The starting design is an 87-residue minibinder aimed at a bacterial 8-oxo-dGTP diphosphatase. All structures and binding effects here come from computation, not measurement, and may be mistaken.

Target sequence: MKKEINVVGAVLVKENKILCCQRGPGRSLAYLWEFPGGKIEVGETKIDALARELKEELKISVSIEKNEFAFCRFDYDFGVVHLTTFICHLIDGEPELTEHIAIKWLEPKDIGELDWETADLPTVSKIVQEGIR

Starting binder sequence: MTVTYDIPKNPDESAAEALRALGFSPDDPGAIIFLRQAMKQFQHPAEEGISAKLEFYLNAKTEDGKIRERYLRFYIDPDGRFRIEVE

This is the structural model for those sequences.
């Protein structure tokens, strides 16, 4: 029986642009782009986990829309990853690089030019297709 | 009712063919980006620890011109064969 891994990610919106973060060296899938986020810990809701991860990784506070934006299930050798993404809006702070090597703010029409981590592609596809509200 | 597509070695040349074979319009910009990048990354899954499947709902233009929600499974088997299923 494979391990289940629940992950959340942020479609962080500011002025019709979306924050894109680049993975650093020494990680699997190094240099690919991703939405910021992380694993849900014991006792956390998805929204609580996402707020915590954004504070830890980027030193920001956000409002998080309750409706899930996109979902994927990705079955790796090491476990089954369930990624849920949410639209977020910046309340306080400016993104700081702690774990990522770069960030970019891009409009929906431009995010497809980046090389994305595979689990984030359903979210990217939806953004390009639908835009953000 | 599933349609299955085997991913070729050169996915950049094949994304439009894949979309059409799976019943999507090759002009849908989100779906083309998804397939192109996903197929590229799955060319070397063992080196990256990926022998996995990706499942999600995709809202994309189908061949009749309407936006429809479809459930996709993008997966690789132990032999490294890449496949996409749509329901």
């Amino acid at each position: 029986m494979k391990k289940e891994i629940n992950v959340v990610g942020a479609v962080l919106v500011k002025e019709n642009k979306i924050l894109c973060c680049q993975r650093g060296p020494g990680r699997s899938l190094a240099y690919l782009w991703e939405f910021p986020g992380g694993k849900i810990e014991v006792g956390e809701t998805k929204i609580d986990a996402l707020a915590r991860e954004l504070k830890e990784e980027l030193k920001i506070s956000v409002s998080i829309e309750k409706n899930e934006f996109a979902f994927c299930r990705f079955d790796y050798d090491f476990g089954v990853v369930h990624l849920t993404t949410f639209i977020c809006h910046l309340i306080d702070g400016e993104p700081e690089l702690t774990e990522h090597i770069a960030i970019k703010w891009l409009e929906p029409k431009d995010i497809g030019e980046l090389d994305w981590e595979t689990a984030d592609l359903p979210t990217v596809s939806k953004i390009v297709q639908e835009g953000i509200r | 009712m599933t349609v299955t597509y085997d991913i070729p070695k050169n996915p950049d040349e094949s994304a439009a063919e894949a979309l059409r074979a799976l019943g999507f319009s090759p002009d849908d910009p989100g779906a083309i980006i998804f397939l192109r990048q996903a197929m590229k990354q799955f060319q070397h899954p063992a080196e990256e620890g990926i022998s996995a499947k990706l499942e999600f709902y995709l809202n994309a233009k189908t061949e009749d011109g309407k936006i429809r929600e479809r459930y996709l499974r993008f997966y690789i088997d132990p032999d490294g064969r890449f496949r996409i299923e749509v329901e």

The binder's second helix lies against the target's stretch from G112 to Q129, which is partly loop and partly helix. Its second strand runs alongside the target strand that carries R73 and D75, joined to it by backbone hydrogen bonds. Every mutation is made in the binder, on the best design so far, called the current lead.

## Mutant 1

Problem: Which direction does predicted binding move with Q41G, S51G, E55K and A60M?

Solution: Sharply downward, with no reliable pose. In the starting design, binder Q41 hydrogen-bonds to target W116 and T118, S51 hydrogen-bonds to target D77, and E55 forms a salt bridge with target R73. A60 only grazes target Q129. Glycine offers no side-chain bonds, and lysine would bring a positive charge up to an arginine. Either could hurt, but the mutations cannot be judged separately.

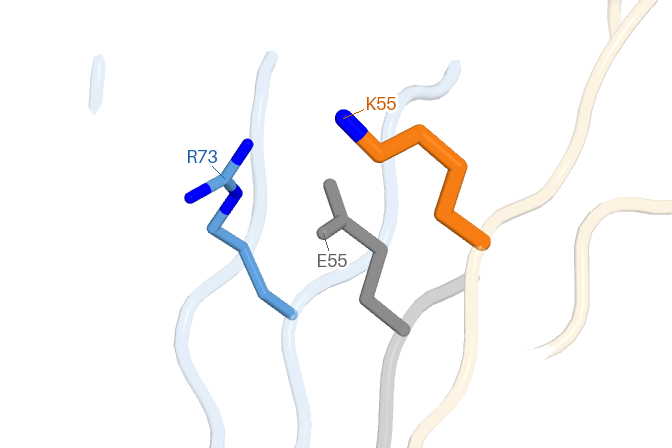
Binder mutation E55K beside target R73, with the old side chain gray, the new one orange and target residues blue. Only one of the repeated predictions is pictured each time, with dashes for its possible hydrogen bonds; the description keeps to bonds found in a majority of the models.

## Mutant 2

Problem: Is the G30S and Q41M mutant predicted to strengthen or weaken binding?

Solution: To weaken it greatly, leaving its placement uncertain. Binder G30 sits close enough for its backbone to hydrogen-bond to target S125, so serine may crowd the spot. Methionine cannot reproduce Q41's amide bonds to target W116 and T118. Either or both may be responsible.

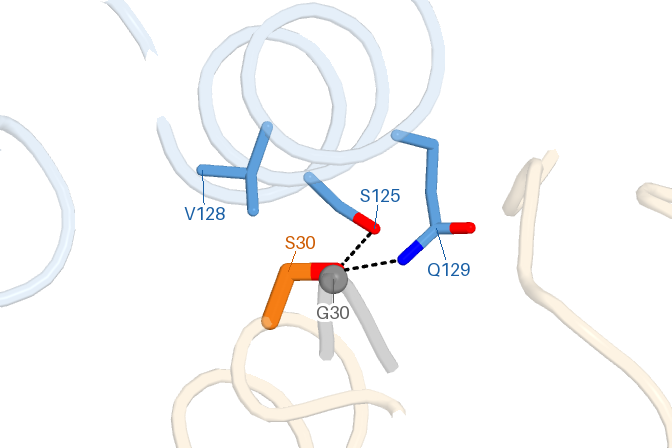
G30S with target S125, V128 and Q129.

## Mutant 3

Problem: How do P29V, A52L, E55Q and L58K look for predicted binding?

Solution: Very poor, and no dependable pose emerges. In the current lead, binder P29 rests on target V128, A52 lies against target F74 and Y76, and L58 hardly reaches target S125. E55Q removes the charge that pairs with target R73, and leucine may be too large at 52, but no single cause is isolated.

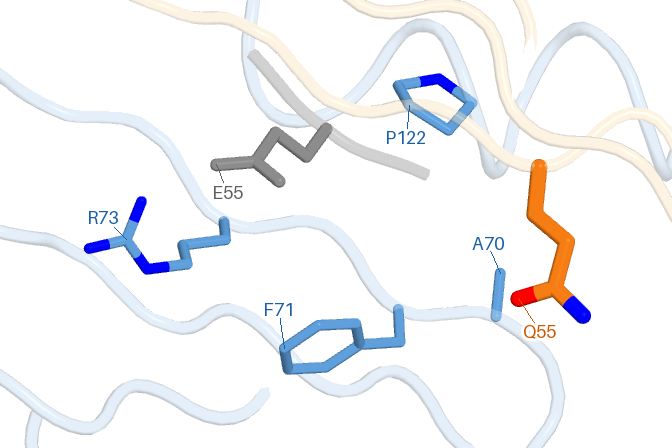
E55Q, laid onto the earlier design's pose, with target F71, R73 and P122.

## Mutant 4

Problem: How does K53T stack up against the current lead on predicted binding?

Solution: Ahead of it, so K53T is kept. Binder K53 lies against target D75 but also holds its positive charge near target R73. Threonine keeps the backbone pairing with D75 and gives up the side-chain contact. The gain probably comes from ending the repulsion, and perhaps from threonine's natural preference for strands.

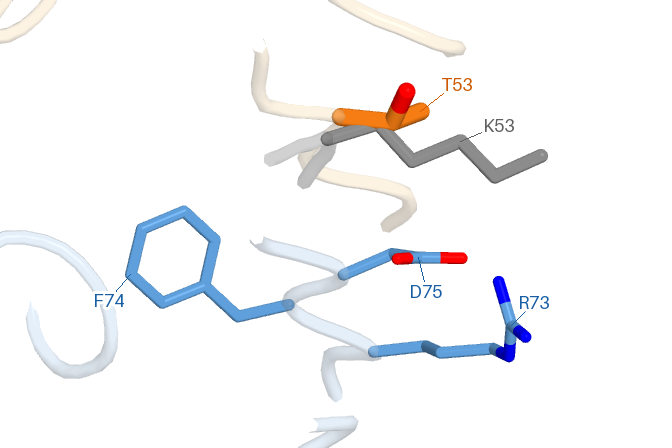
K53T with target R73, F74 and D75.

## Mutant 5

Problem: With F34L, is the binder predicted to become less sticky toward the target?

Solution: No, stickier, and F34L joins the current lead. Like phenylalanine, leucine in this helix position presses against target L121 and P122, and it also reaches target S125. The backbone of binder A31 gains a hydrogen bond to S125, while binder L54 loses touch with P122. A smaller hydrophobic side chain may let the helices settle together better.

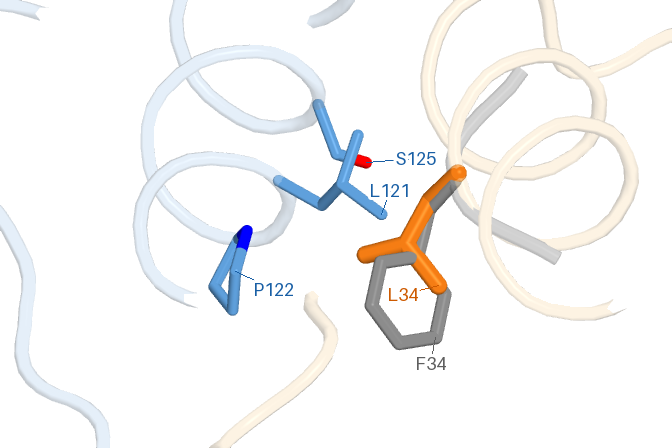
F34L with target L121, P122 and S125.

## Mutant 6

Problem: Which way does F56N move predicted binding?

Solution: Downward. Binder F56, on the second strand, covers target C72 and P122, whereas asparagine touches only P122. Binder A31 and L34 also lose their contacts with target S125. A new hydrogen bond from binder R36 to target G112 and a salt bridge from K40 to target D115 do not compensate. A small polar group seems a poor substitute for the ring.

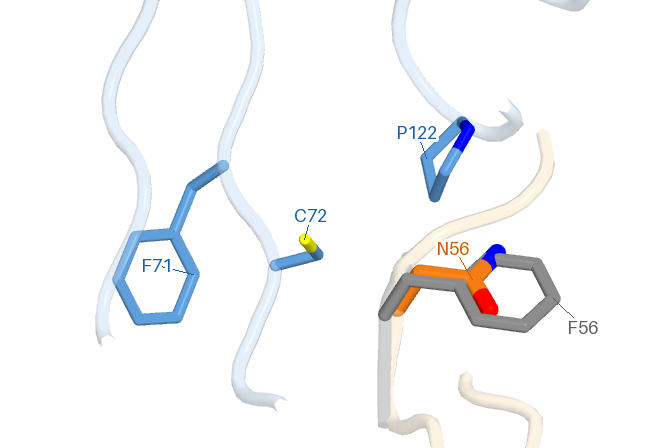
F56N with target F71, C72 and P122.

## Mutant 7

Problem: Is P8N predicted to strengthen or weaken binding?

Solution: To strengthen it, and the mutation is carried forward. Neither proline nor asparagine at this loop position makes lasting contact with the target. Elsewhere, binder Q41 gains a hydrogen bond to the backbone of target T118, and P45 settles against target Y76. The effect appears indirect, and the contacts do not show how it arises.

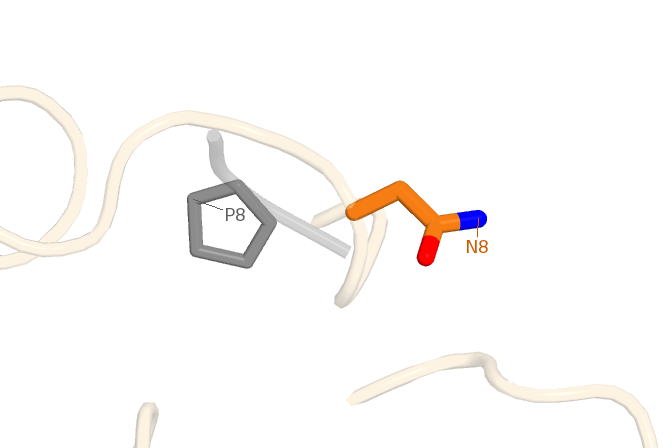
P8N, with no target residue close enough to draw.

## Mutant 8

Problem: How does I33Q look for predicted binding?

Solution: Very poor. Binder I33 nestles against target G112 and V128, and glutamine keeps only G112. The bond from binder A31 to target S125 and the contact of P45 with target Y76 also disappear. This patch probably needs a hydrophobic side chain, since a polar amide makes a poor partner for valine.

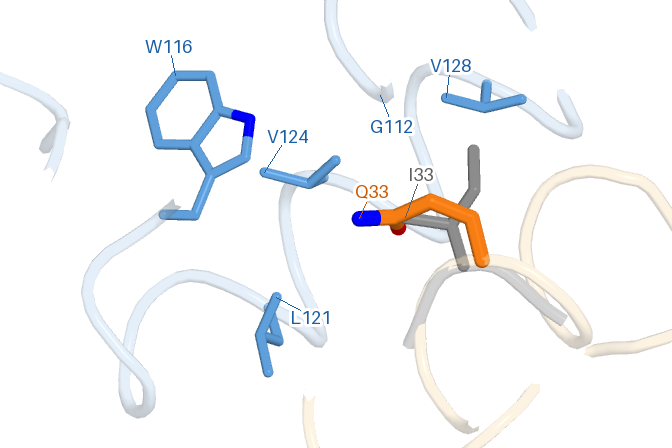
I33Q with target G112, L121 and V128.

## Mutant 9

Problem: How does F56A compare with the current lead on predicted binding?

Solution: Far behind it. Alanine still touches target C72 and P122, but with much less surface. Binder I50 shifts from target D77 to F74, and binder A31 and P45 lose their contacts with target S125 and Y76. Taken with F56N, this suggests that the ring's bulk matters, whether for filling the interface or supporting the binder's own fold.

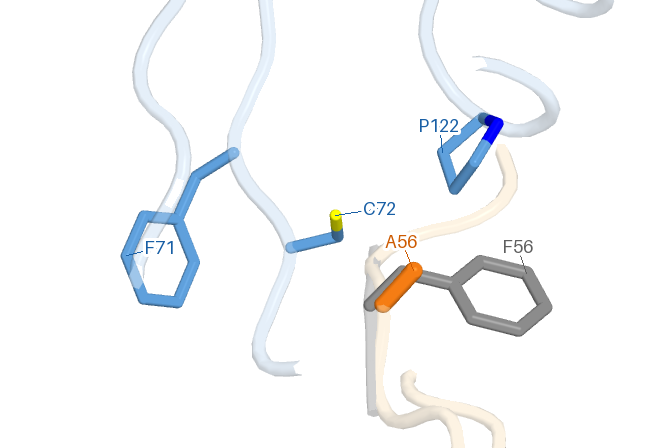
F56A with target F71, C72 and P122.

## Mutant 10

Problem: Does E48D make the binder less sticky in the prediction?

Solution: Yes, less sticky. Binder E48, in the second helix, only brushes target Y76, and aspartate has no stable contact. Binder P45 loses Y76, while A52 picks up target F74. The charge is unchanged, so aspartate's shorter reach or weaker helix preference may be the cause, though the contacts say little.

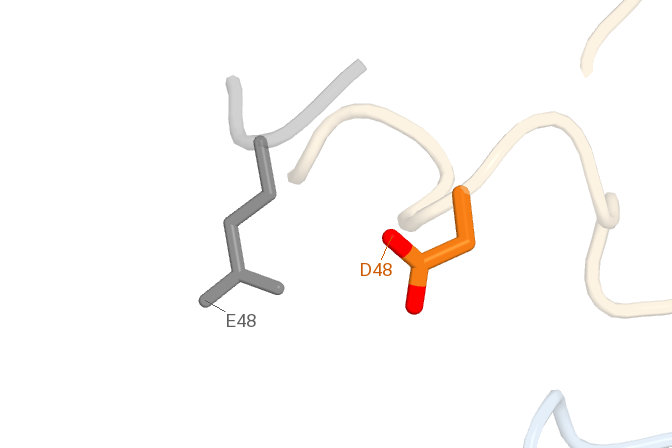
E48D, with the old binder laid onto the new pose and no target residue close enough to draw.

## Mutant 11

Problem: Which direction does predicted binding take with Q37Y and E55L?

Solution: Steeply downward, without a trustworthy pose. Binder Q37 hydrogen-bonds to the backbone of target G112, L114 and W116 and leans on L121, an arrangement a rigid tyrosine is unlikely to copy. Leucine at 55 cannot form the salt bridge with target R73. Both losses are plausible causes.

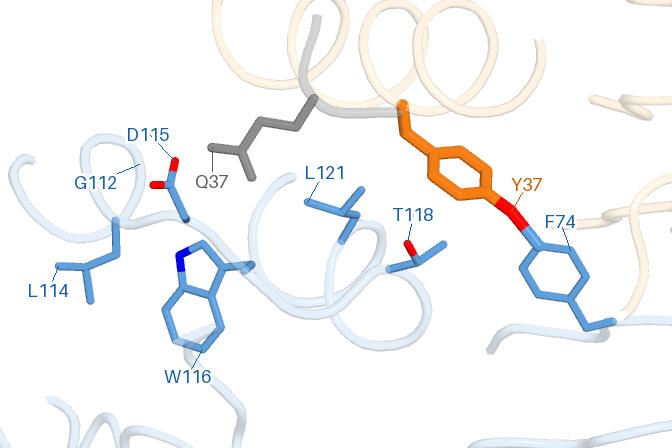
Q37Y with target G112, L114, W116 and L121.

## Mutant 12

Problem: Is L34Y expected to strengthen or weaken binding?

Solution: To weaken it severely, with no clear pose remaining. Binder L34 fits against target L121, P122 and S125. Phenylalanine is tolerated here in the starting design, so a ring alone is probably not the explanation. Tyrosine's extra hydroxyl may overfill the space or be buried without a partner.

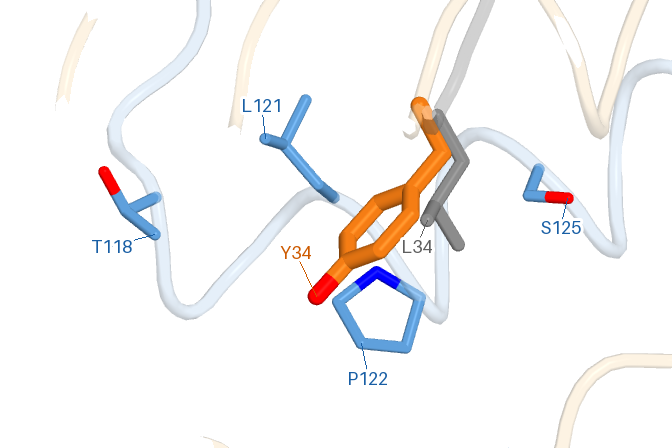
L34Y with target L121, P122 and S125.

## Mutant 13

Problem: How do P29F, E48Y, A52D and E55Y look for predicted binding?

Solution: Poor, and the pose shifts. Binder position 29 trades contact with target V128 for a backbone hydrogen bond to target Q129. Y48 reaches target L32 and hydrogen-bonds to target D115, but D52 loses alanine's contact with target Y76. Y55 merely skims target F74, losing both the salt bridge and the backbone pairing with target R73. The new contacts apparently cannot offset a loosened strand, though no mutation can be singled out.

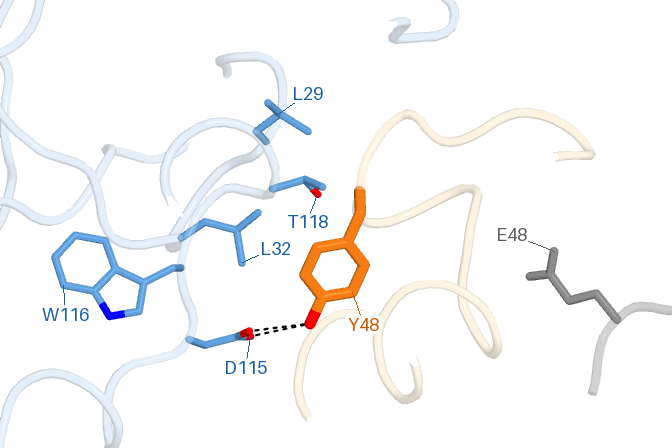
E48Y, with the old binder laid onto the new pose, near target L32, D115 and W116.

## Mutant 14

Problem: How does the G30A, Q41N, I50M and Y71F mutant stack up on predicted binding?

Solution: Ahead of the current lead, which it replaces. Binder A30 keeps the backbone bond to target S125 and adds packing against S125, V128 and Q129. N41 retains hydrogen bonds to target W116 and T118, although it loses the packing and backbone bond at T118. M50 touches target Y76 as well as D77, while binder position 71 stays clear of the target.

Elsewhere, binder D28 and N59 bond to target Q129 and K40 pairs with target D115, while P29, A31 and L34 lose contacts with the target helix. Added packing with an amide preserved at 41 may explain the gain, but the credit belongs to the set.

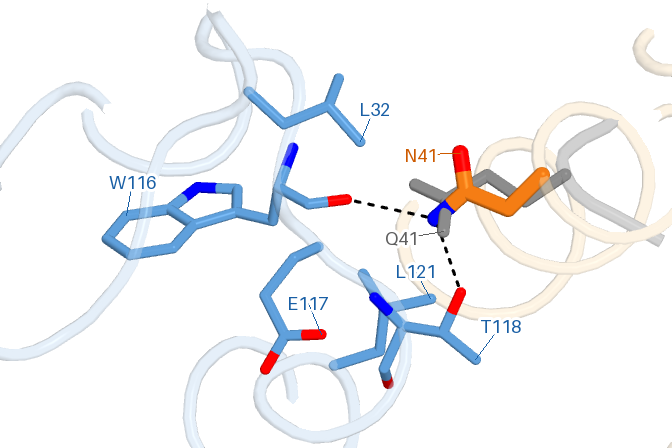
Q41N with target W116, E117 and T118.

## Mutant 15

Problem: With L35F and K40R, is the binder predicted to become less sticky?

Solution: No, stickier, and both mutations are kept. Binder R40 maintains lysine's salt bridge with target D115, and position 35 has no persistent target contact before or after. Binder L34 regains target P122, while F56 loses target C72. Arginine may pair better with the aspartate, or phenylalanine may steady the binder's fold, but the contacts cannot distinguish these.

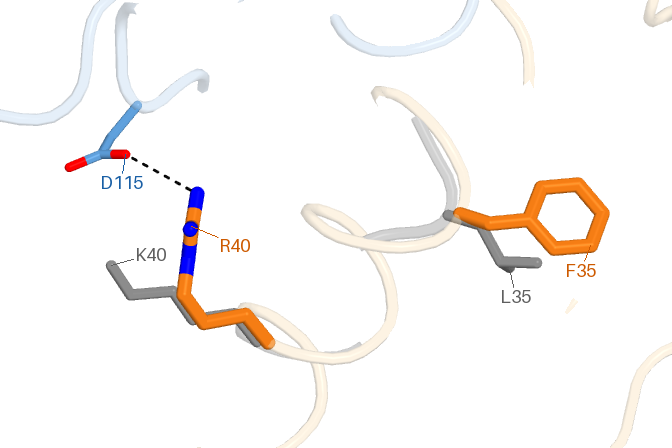
K40R and L35F, with target D115.

## Mutant 16

Problem: Which direction does predicted binding move with A30V?

Solution: Far downward. Valine still lies against target S125, V128 and Q129, but the backbone bond to S125 is gone. Binder D28, L34 and H44 lose target Q129, P122 and L29, respectively, despite new contacts from M50 and S51 around target D77 and F78. The branched side chain probably wedges apart helices that glycine or alanine allows to meet.

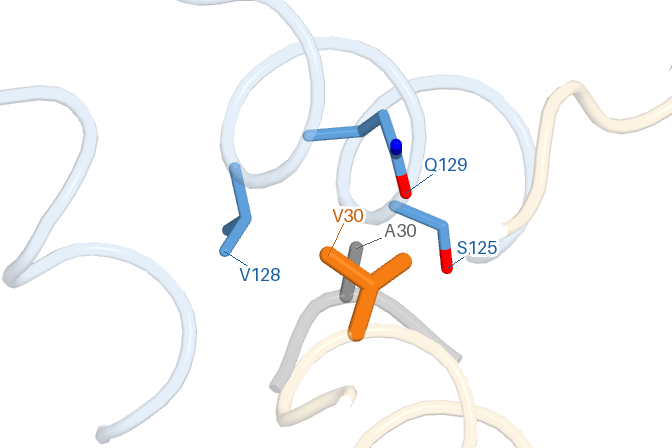
A30V with target S125, V128 and Q129.

## What the predictions favor

The best design is mutant 15, which carries P8N, G30A, F34L, L35F, K40R, Q41N, I50M, K53T and Y71F. It is predicted to bind far better than the starting design, with a confidently modelled interface.

Final binder sequence: MTVTYDINKNPDESAAEALRALGFSPDDPAAIILFRQAMRNFQHPAEEGMSATLEFYLNAKTEDGKIRERFLRFYIDPDGRFRIEVE

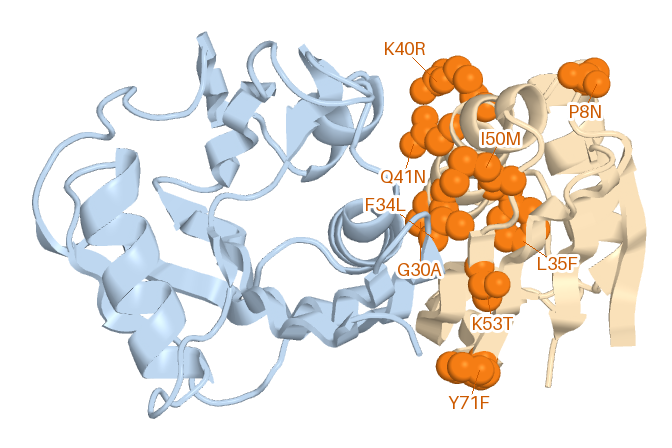
The whole final complex, with the target pale blue, the binder pale orange and side chains that differ from the start as orange spheres.

Against the target helix from L121 to Q129, the predictions favor a close hydrophobic fit: a very small residue such as alanine at binder position 30, isoleucine at 33, leucine at 34 and a bulky phenylalanine at 56. They disfavor valine at 30, glutamine at 33, tyrosine at 34, and asparagine or alanine at 56.

Along target G112 to T118, the favored designs offer polar partners: amides at binder positions 37 and 41 for the exposed backbone and T118, and a positive charge at 40 for D115. Binder F42, P45, M50, A52 and L54 supply nonpolar cover around target F74 and Y76, and glutamate is preferred over aspartate at nearby 48.

At the target strand, the predictions favor intact backbone pairing, neutral threonine at binder position 53 and glutamate at 55 facing target R73. The evidence for 37, 40, 41 and 55 comes only from combined mutations, so it is less certain. Even so, it argues against removing those polar partners, just as K53T argues against placing a positive charge near target R73.